User: What is the target?

Reply: It is a DUF86 domain-containing protein from Anaeromyxobacter sp., possibly just one domain of it. The binder is a 124-residue nanobody.

User: Here are the starting sequences.

Target: MVSPMSARDDRVRLKHMLDASRVVEAFAAGRTREDLDRDLQLTFALARAVEIVAEAAKDVSEERRMHHPGVPWRAIAATHHRLVHDPLALDLDRLWHIVSVDVPVLIPHLRDALGETP

Nanobody: QVQLQESGGGLVQTGGSLRLSCKASGRTSRLKSSAWSRQAPGKQREFVASIGRNVDITYYSGSVKGRFTVSRDNAKETVYLQMNDLKPEDSAVYYCAASRRLVLSGSLEYYDYWGRGTQVTVSS

Modelled complex:
Amino acid sequence: MVSPMSARDDRVRLKHMLDASRVVEAFAAGRTREDLDRDLQLTFALARAVEIVAEAAKDVSEERRMHHPGVPWRAIAATHHRLVHDPLALDLDRLWHIVSVDVPVLIPHLRDALGETP
Amino acid sequence: QVQLQESGGGLVQTGGSLRLSCKASGRTSRLKSSAWSRQAPGKQREFVASIGRNVDITYYSGSVKGRFTVSRDNAKETVYLQMNDLKPEDSAVYYCAASRRLVLSGSLEYYDYWGRGTQVTVSS
């Protein structure tokens, strides 16, 4: 017996993604790629926030994902896999790309999906 | 496209010291972690020490902690292993390794690039 995810459950996961994405945005404000080389606290904070985005995205239904093709679902899933599989070896270039490119692209799509205005 | 070359090995008496160097060349700008390993005849390669390129995180195996020091000179693209109070059981081929990722573990499984090794022999 399988209980499919409801539209309300998808909305909760999208909200978790948006909330964590806003944390990424706040932590990355005024920062550069070089900061990841020098500030391990920042690096761990960003990695954890990105992991939360990716974990929430994993639980969004396929039906809901099809309504939001502008969201980079594959990139998010790849991130989750790397963070779970290789937690003791951080790819800082990839992390920064997620933080500086992918998350900023993701935020407006999540706002639209949740019915929130900028 | 990254090449690693160890140097500084040789013959030394028990209690002596050696400094190993590992020069990186090629596309080195993306290297984030460096490590030293060693392999004695008939034994498996074992972790010795590691250091982050831009983050001051070091790891040491229990057998060398307090006697060996890993350090780096990023301007020269070189990592060093200062080995003090050497013992016959330290005799091995020492290998340098590097990773494009920041490695947060004292193990060898995350290292992508490896040198050819340099022999260290500690006589009684």

Where is the site?

Reply: It combines helical target residues, including R33, D37, F44, L92 and D93, with a loop bearing D86 and L88 through D91. Numbering runs sequentially along each chain, without an antibody scheme. All structures and outcomes here come from computation, and none from measurement.

The nanobody's CDR3 lies along that loop. Its R101 forms a salt bridge with target D86, while its L102 and L104 make backbone hydrogen bonds to target L90 and L88. CDR1 and CDR2 reach the helical residues.

User: The first round changes L to A at position 102, in CDR3. What happens?

Reply: The mutation is computed to be unfavorable. Besides its backbone bond, the leucine rests against target L92. Alanine yields no reliable pose, so lost hydrophobic packing is only an inference.

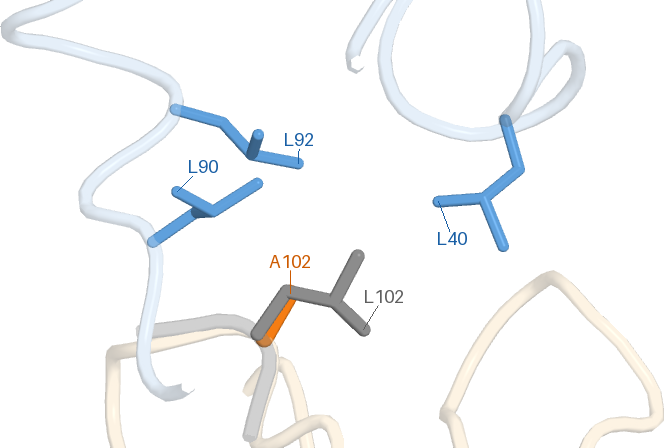
L to A at position 102 near target L40, L90 and L92, with the old side chain gray, the new one orange and the target's residues blue. Here and below, any dashes link polar atoms that lie close in one sampled model; the discussion ignores those that don't recur across predictions.

User: And S to T at position 105, also in CDR3?

Reply: It is computed to be about neutral, so the starting design remains the running best. Both side chains lie against target L88, and the extra methyl adds no new partner.

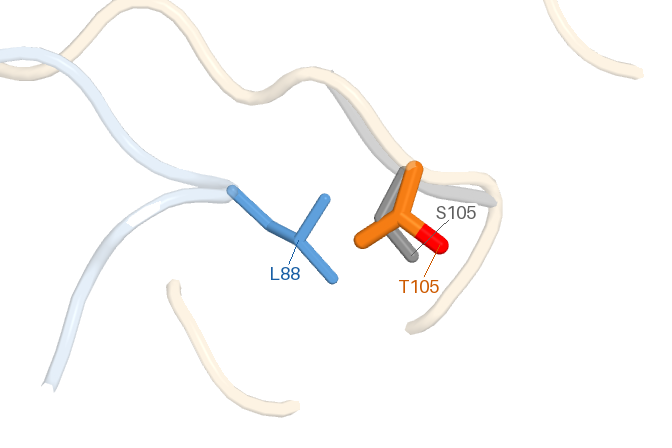
S to T at position 105, beside target L88.

User: What about K to R at position 32, in CDR1?

Reply: This is predicted to stabilize the complex and joins the running best. Both residues sit near the like-charged target R33, but arginine also forms a salt bridge with target D37. Its longer reach and broad charged group probably make that possible.

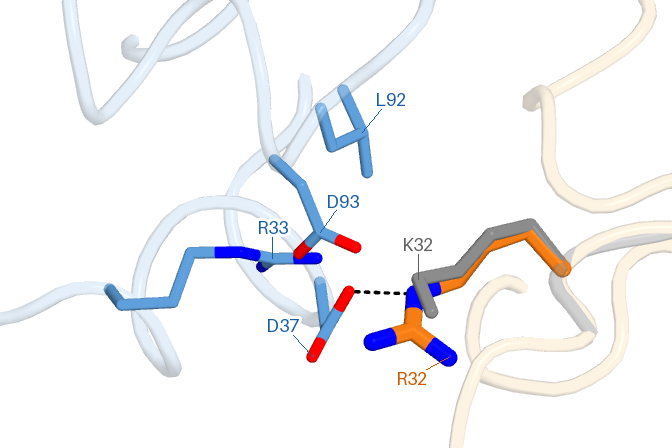
K to R at position 32, with target R33, D37, L92 and D93.

User: How does Y to V at position 110, in CDR3, fare?

Reply: It is predicted to destabilize the complex. The tyrosine covers target L88 and A89, which a short, branched valine may fail to do, though its placement is too uncertain to tell.

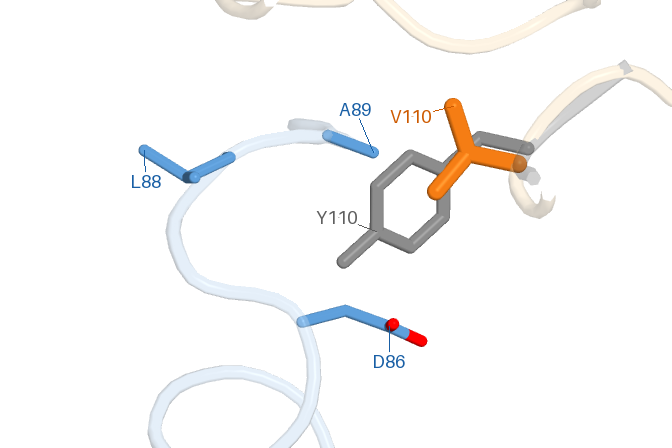
Y to V at position 110, with target D86, L88 and A89.

User: Next is V to G at position 103, in CDR3.

Reply: That is computed to be strongly unfavorable. The valine only grazes target L88 and A89, and the glycine design has no dependable pose. Glycine may loosen the backbone between the two hydrogen-bonding leucines.

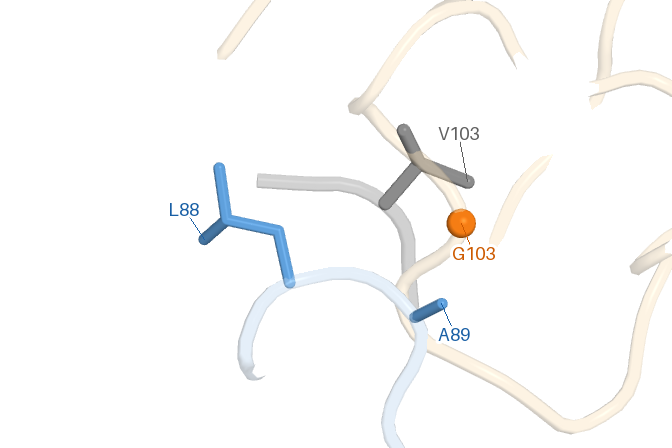
V to G at position 103, near target L88 and A89.

User: What does S to D at position 105 do?

Reply: The mutation is computed to be unfavorable. Aspartate still meets target L88, but the nanobody's Y110 loses contact with that leucine. A negative charge probably suits this greasy spot, on an already acidic loop, less than serine or threonine does.

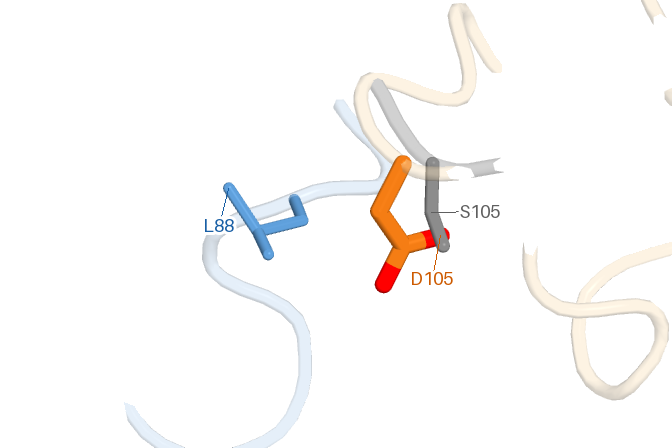
S to D at position 105, beside target L88.

User: And G to T at position 52, in CDR2?

Reply: It is predicted to stabilize the complex, and the running best takes it on. The contacts do not explain why: neither residue steadily touches the target, and the nanobody's L104 loses packing against target L88 and L90, as does its Y110 against L88.

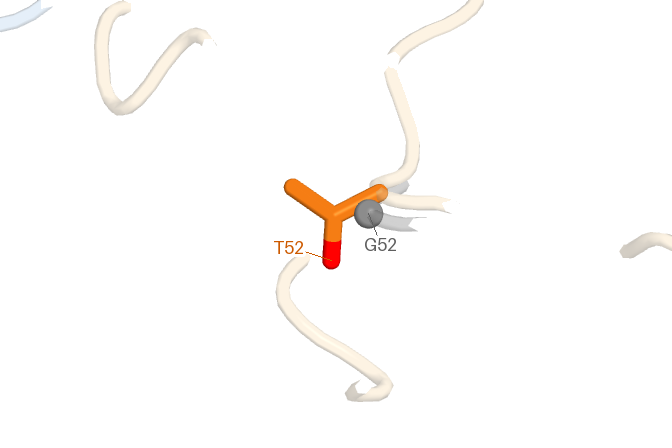
G to T at position 52, with no target residue close enough to draw.

User: What comes of V to H at position 55, also in CDR2?

Reply: This mutation is computed to be favorable and is kept. In the running best, valine merely brushes target D37 and R38. Histidine hydrogen-bonds to the backbone of D37 and packs against target R38 and L40. A larger ring with polar nitrogens seems to suit this partly polar edge.

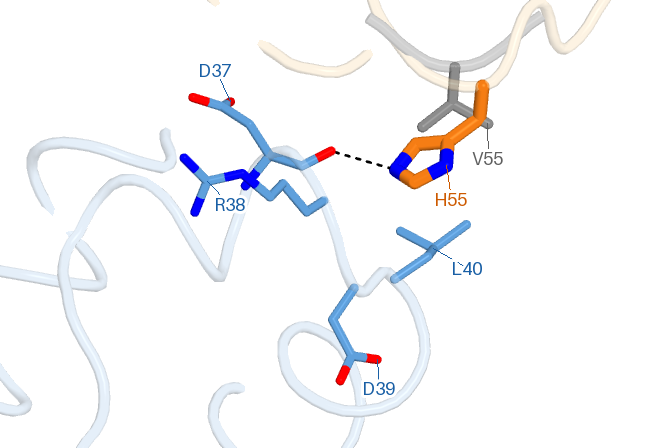
V to H at position 55, with target D37, R38, D39 and L40.

User: How about Y to P at position 110?

Reply: The complex is predicted to be about as stable as before, so tyrosine stays. It now rests on target D86 and A89, whereas proline touches only A89. Elsewhere, the nanobody's R100 gains a salt bridge to target D93 and its L104 regains packing on target L88, while its N54 leaves target D37. These shifts may cancel out.

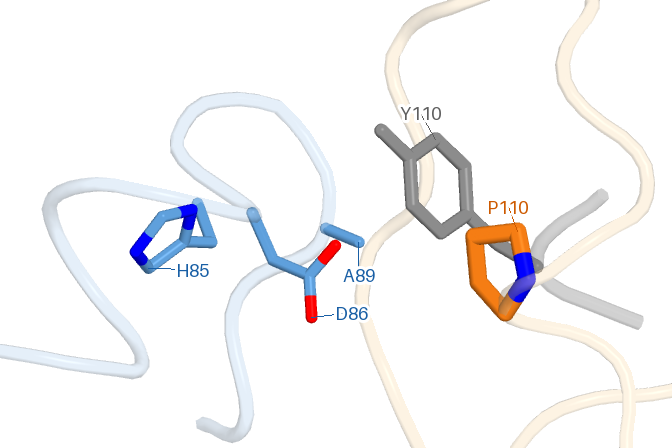
Y to P at position 110, with target H85, D86 and A89.

User: And Y to I at position 110?

Reply: That is predicted to destabilize the complex greatly. Like proline, isoleucine keeps target A89, loses D86 and brings the same gains at nanobody R100 and L104. The contacts therefore do not explain why the two differ so much.

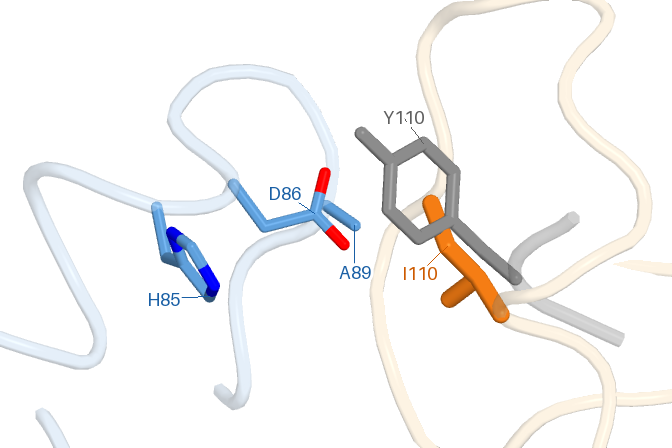
Y to I at position 110, with target H85, D86 and A89.

User: This round pairs S to T at position 105 with E to K at position 109, both in CDR3. What is the result?

Reply: Together they are computed to be favorable, and both enter the running best. Threonine stays against target L88. The glutamate has no steady contact, while lysine just reaches target D86. The nanobody's R100 also bridges to target D93, and its L104 packs on L88 again.

The charge reversal plausibly suits the acidic loop. However, lysine is not tested alone, and threonine's neutral result comes from an earlier design, so neither can take the credit.

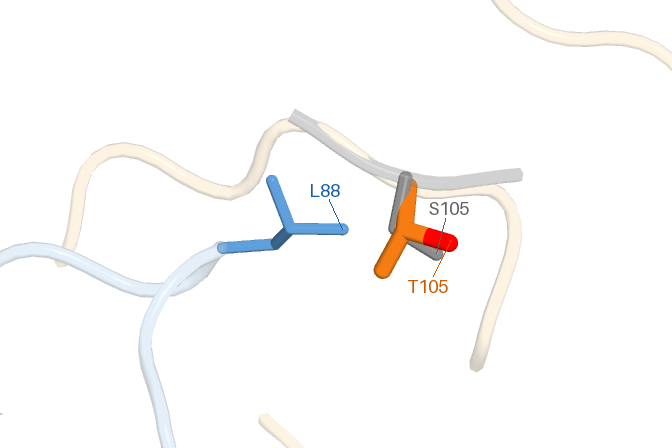
S to T at position 105, beside target L88.

User: What about L to F at position 102?

Reply: It is computed to be highly unfavorable. At this stage the leucine's only steady contact is its backbone bond to target L90. Phenylalanine keeps that and adds packing against target L40 and L92, so more contact need not mean a better fit. The rigid ring may be awkward here.

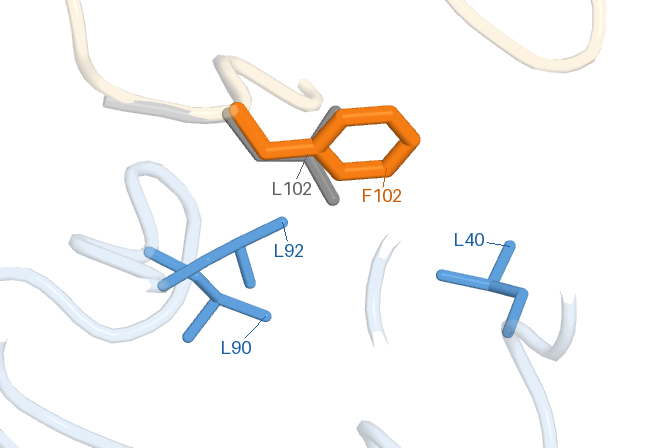
L to F at position 102, with target L40, L90 and L92.

User: And Y to L at position 110?

Reply: A large destabilization of the complex is predicted. Leucine holds on to target A89 but loses D86, which suggests that hydrophobic bulk alone cannot replace tyrosine.

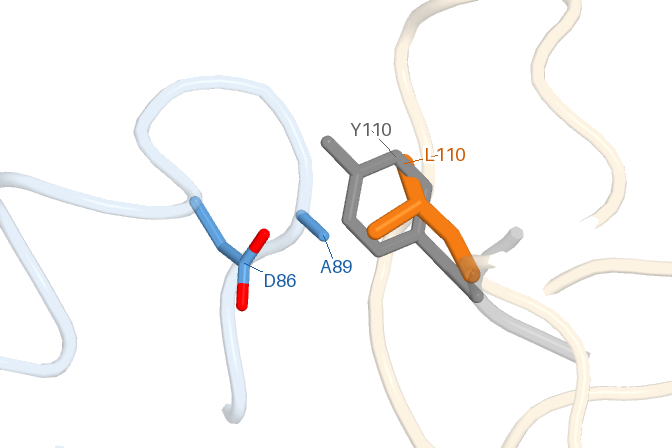
Y to L at position 110, with target D86 and A89.

User: What does Y to I at position 110 do in the current running best?

Reply: Again it is computed to be strongly unfavorable. Isoleucine touches target A89 but not D86, and this time nothing is gained elsewhere.

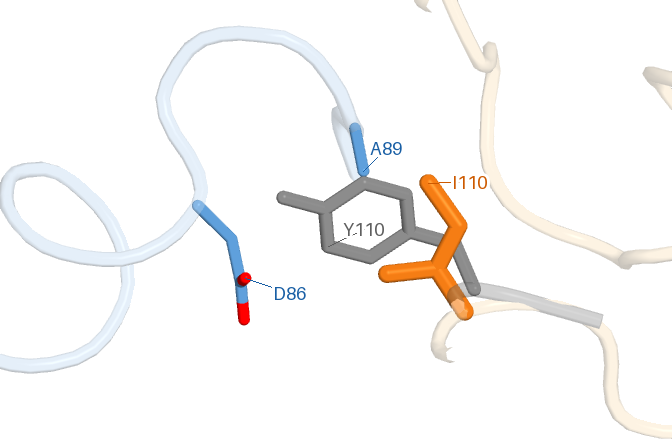
Y to I at position 110 in the updated design, with target D86 and A89.

User: How does L to Y at position 102 turn out?

Reply: It is predicted to destabilize the complex markedly. The backbone bond to target L90 survives, the ring meets target L92, and the nanobody's R30 gains packing on target D93. As with phenylalanine, an aromatic shape may fit poorly despite the added contacts.

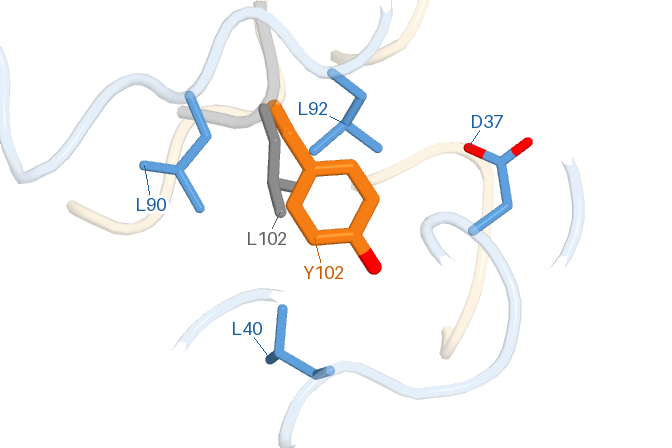
L to Y at position 102, with target D37, L40, L90 and L92.

User: And L to I at position 104, in CDR3?

Reply: The mutation is computed to be unfavorable. Both isomers pack against target F44 and L88 and keep the backbone bond to L88, so the contacts offer no explanation. Branching nearer the backbone might subtly worsen the fit.

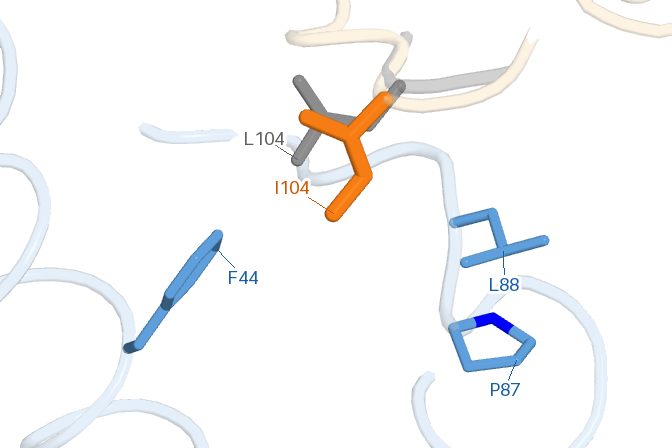
L to I at position 104, with target F44, P87 and L88.

User: What about Y to S at position 110?

Reply: This is predicted to destabilize the complex severely. Serine makes a hydrogen bond to target D86 but gives up the packing on D86 and A89. One exposed polar bond apparently cannot make up for that.

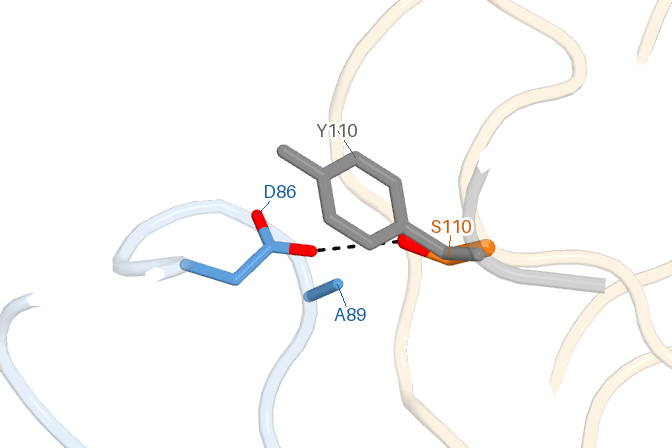
Y to S at position 110, with target D86 and A89.

User: And L to S at position 102?

Reply: It is computed to be very unfavorable. The backbone bond to target L90 persists, and the nanobody's N54 gains a hydrogen bond to target D37. A small polar side chain probably leaves this leucine-rich patch poorly filled.

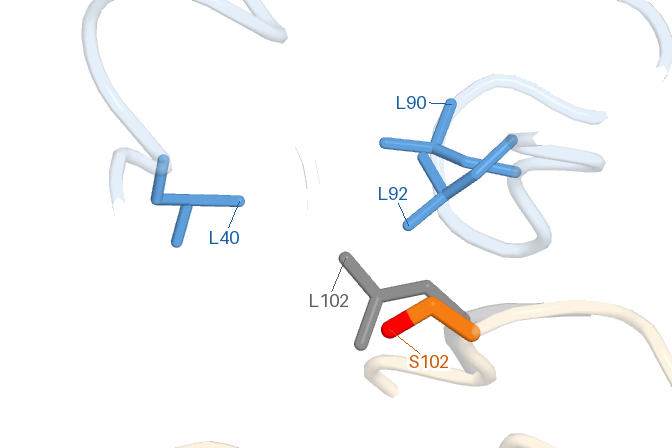
L to S at position 102, with target L40, L90 and L92.

User: Which design is best overall?

Reply: The one carrying R32, T52, H55, T105 and K109. It is computed to be far more favorable than the start, with moderate confidence in the predicted interface.

Its sequence is: QVQLQESGGGLVQTGGSLRLSCKASGRTSRLRSSAWSRQAPGKQREFVASITRNHDITYYSGSVKGRFTVSRDNAKETVYLQMNDLKPEDSAVYYCAASRRLVLTGSLKYYDYWGRGTQVTVSS

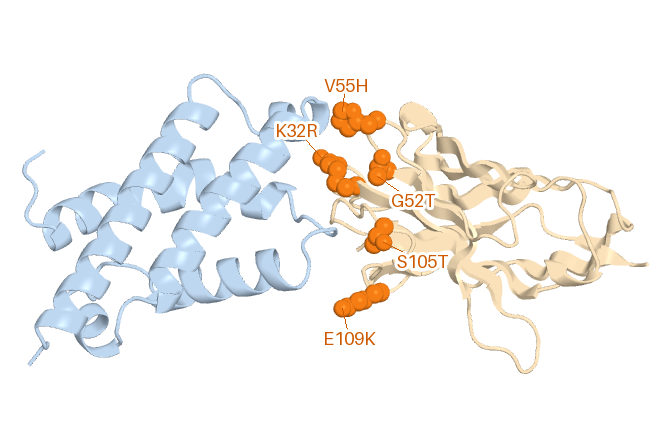
The whole final complex, with the target pale blue, the nanobody pale orange and side chains that differ from the start as orange spheres.

User: So what does this target want from a binder?

Reply: The predictions favor a CDR3 that pairs its backbone with target L88 and L90, with leucine at nanobody positions 102 and 104 and valine between them. Position 105 suits serine or threonine against target L88. Position 110 favors tyrosine over target D86 and A89, with proline the only tested replacement that holds level.

Around that core, the modelled interface matches positive charges to the target's aspartates: R32 to D37, R100 to D93 and R101 to D86, though positions 100 and 101 are never varied. In CDR2, the predictions favor histidine at 55, bonding to the target's backbone, and threonine at 52, for unclear reasons. Lysine at 109 is supported only alongside T105.

They disfavor small or aromatic residues at 102, glycine at 103, isoleucine at 104, aspartate at 105, and valine, isoleucine, leucine or serine at 110.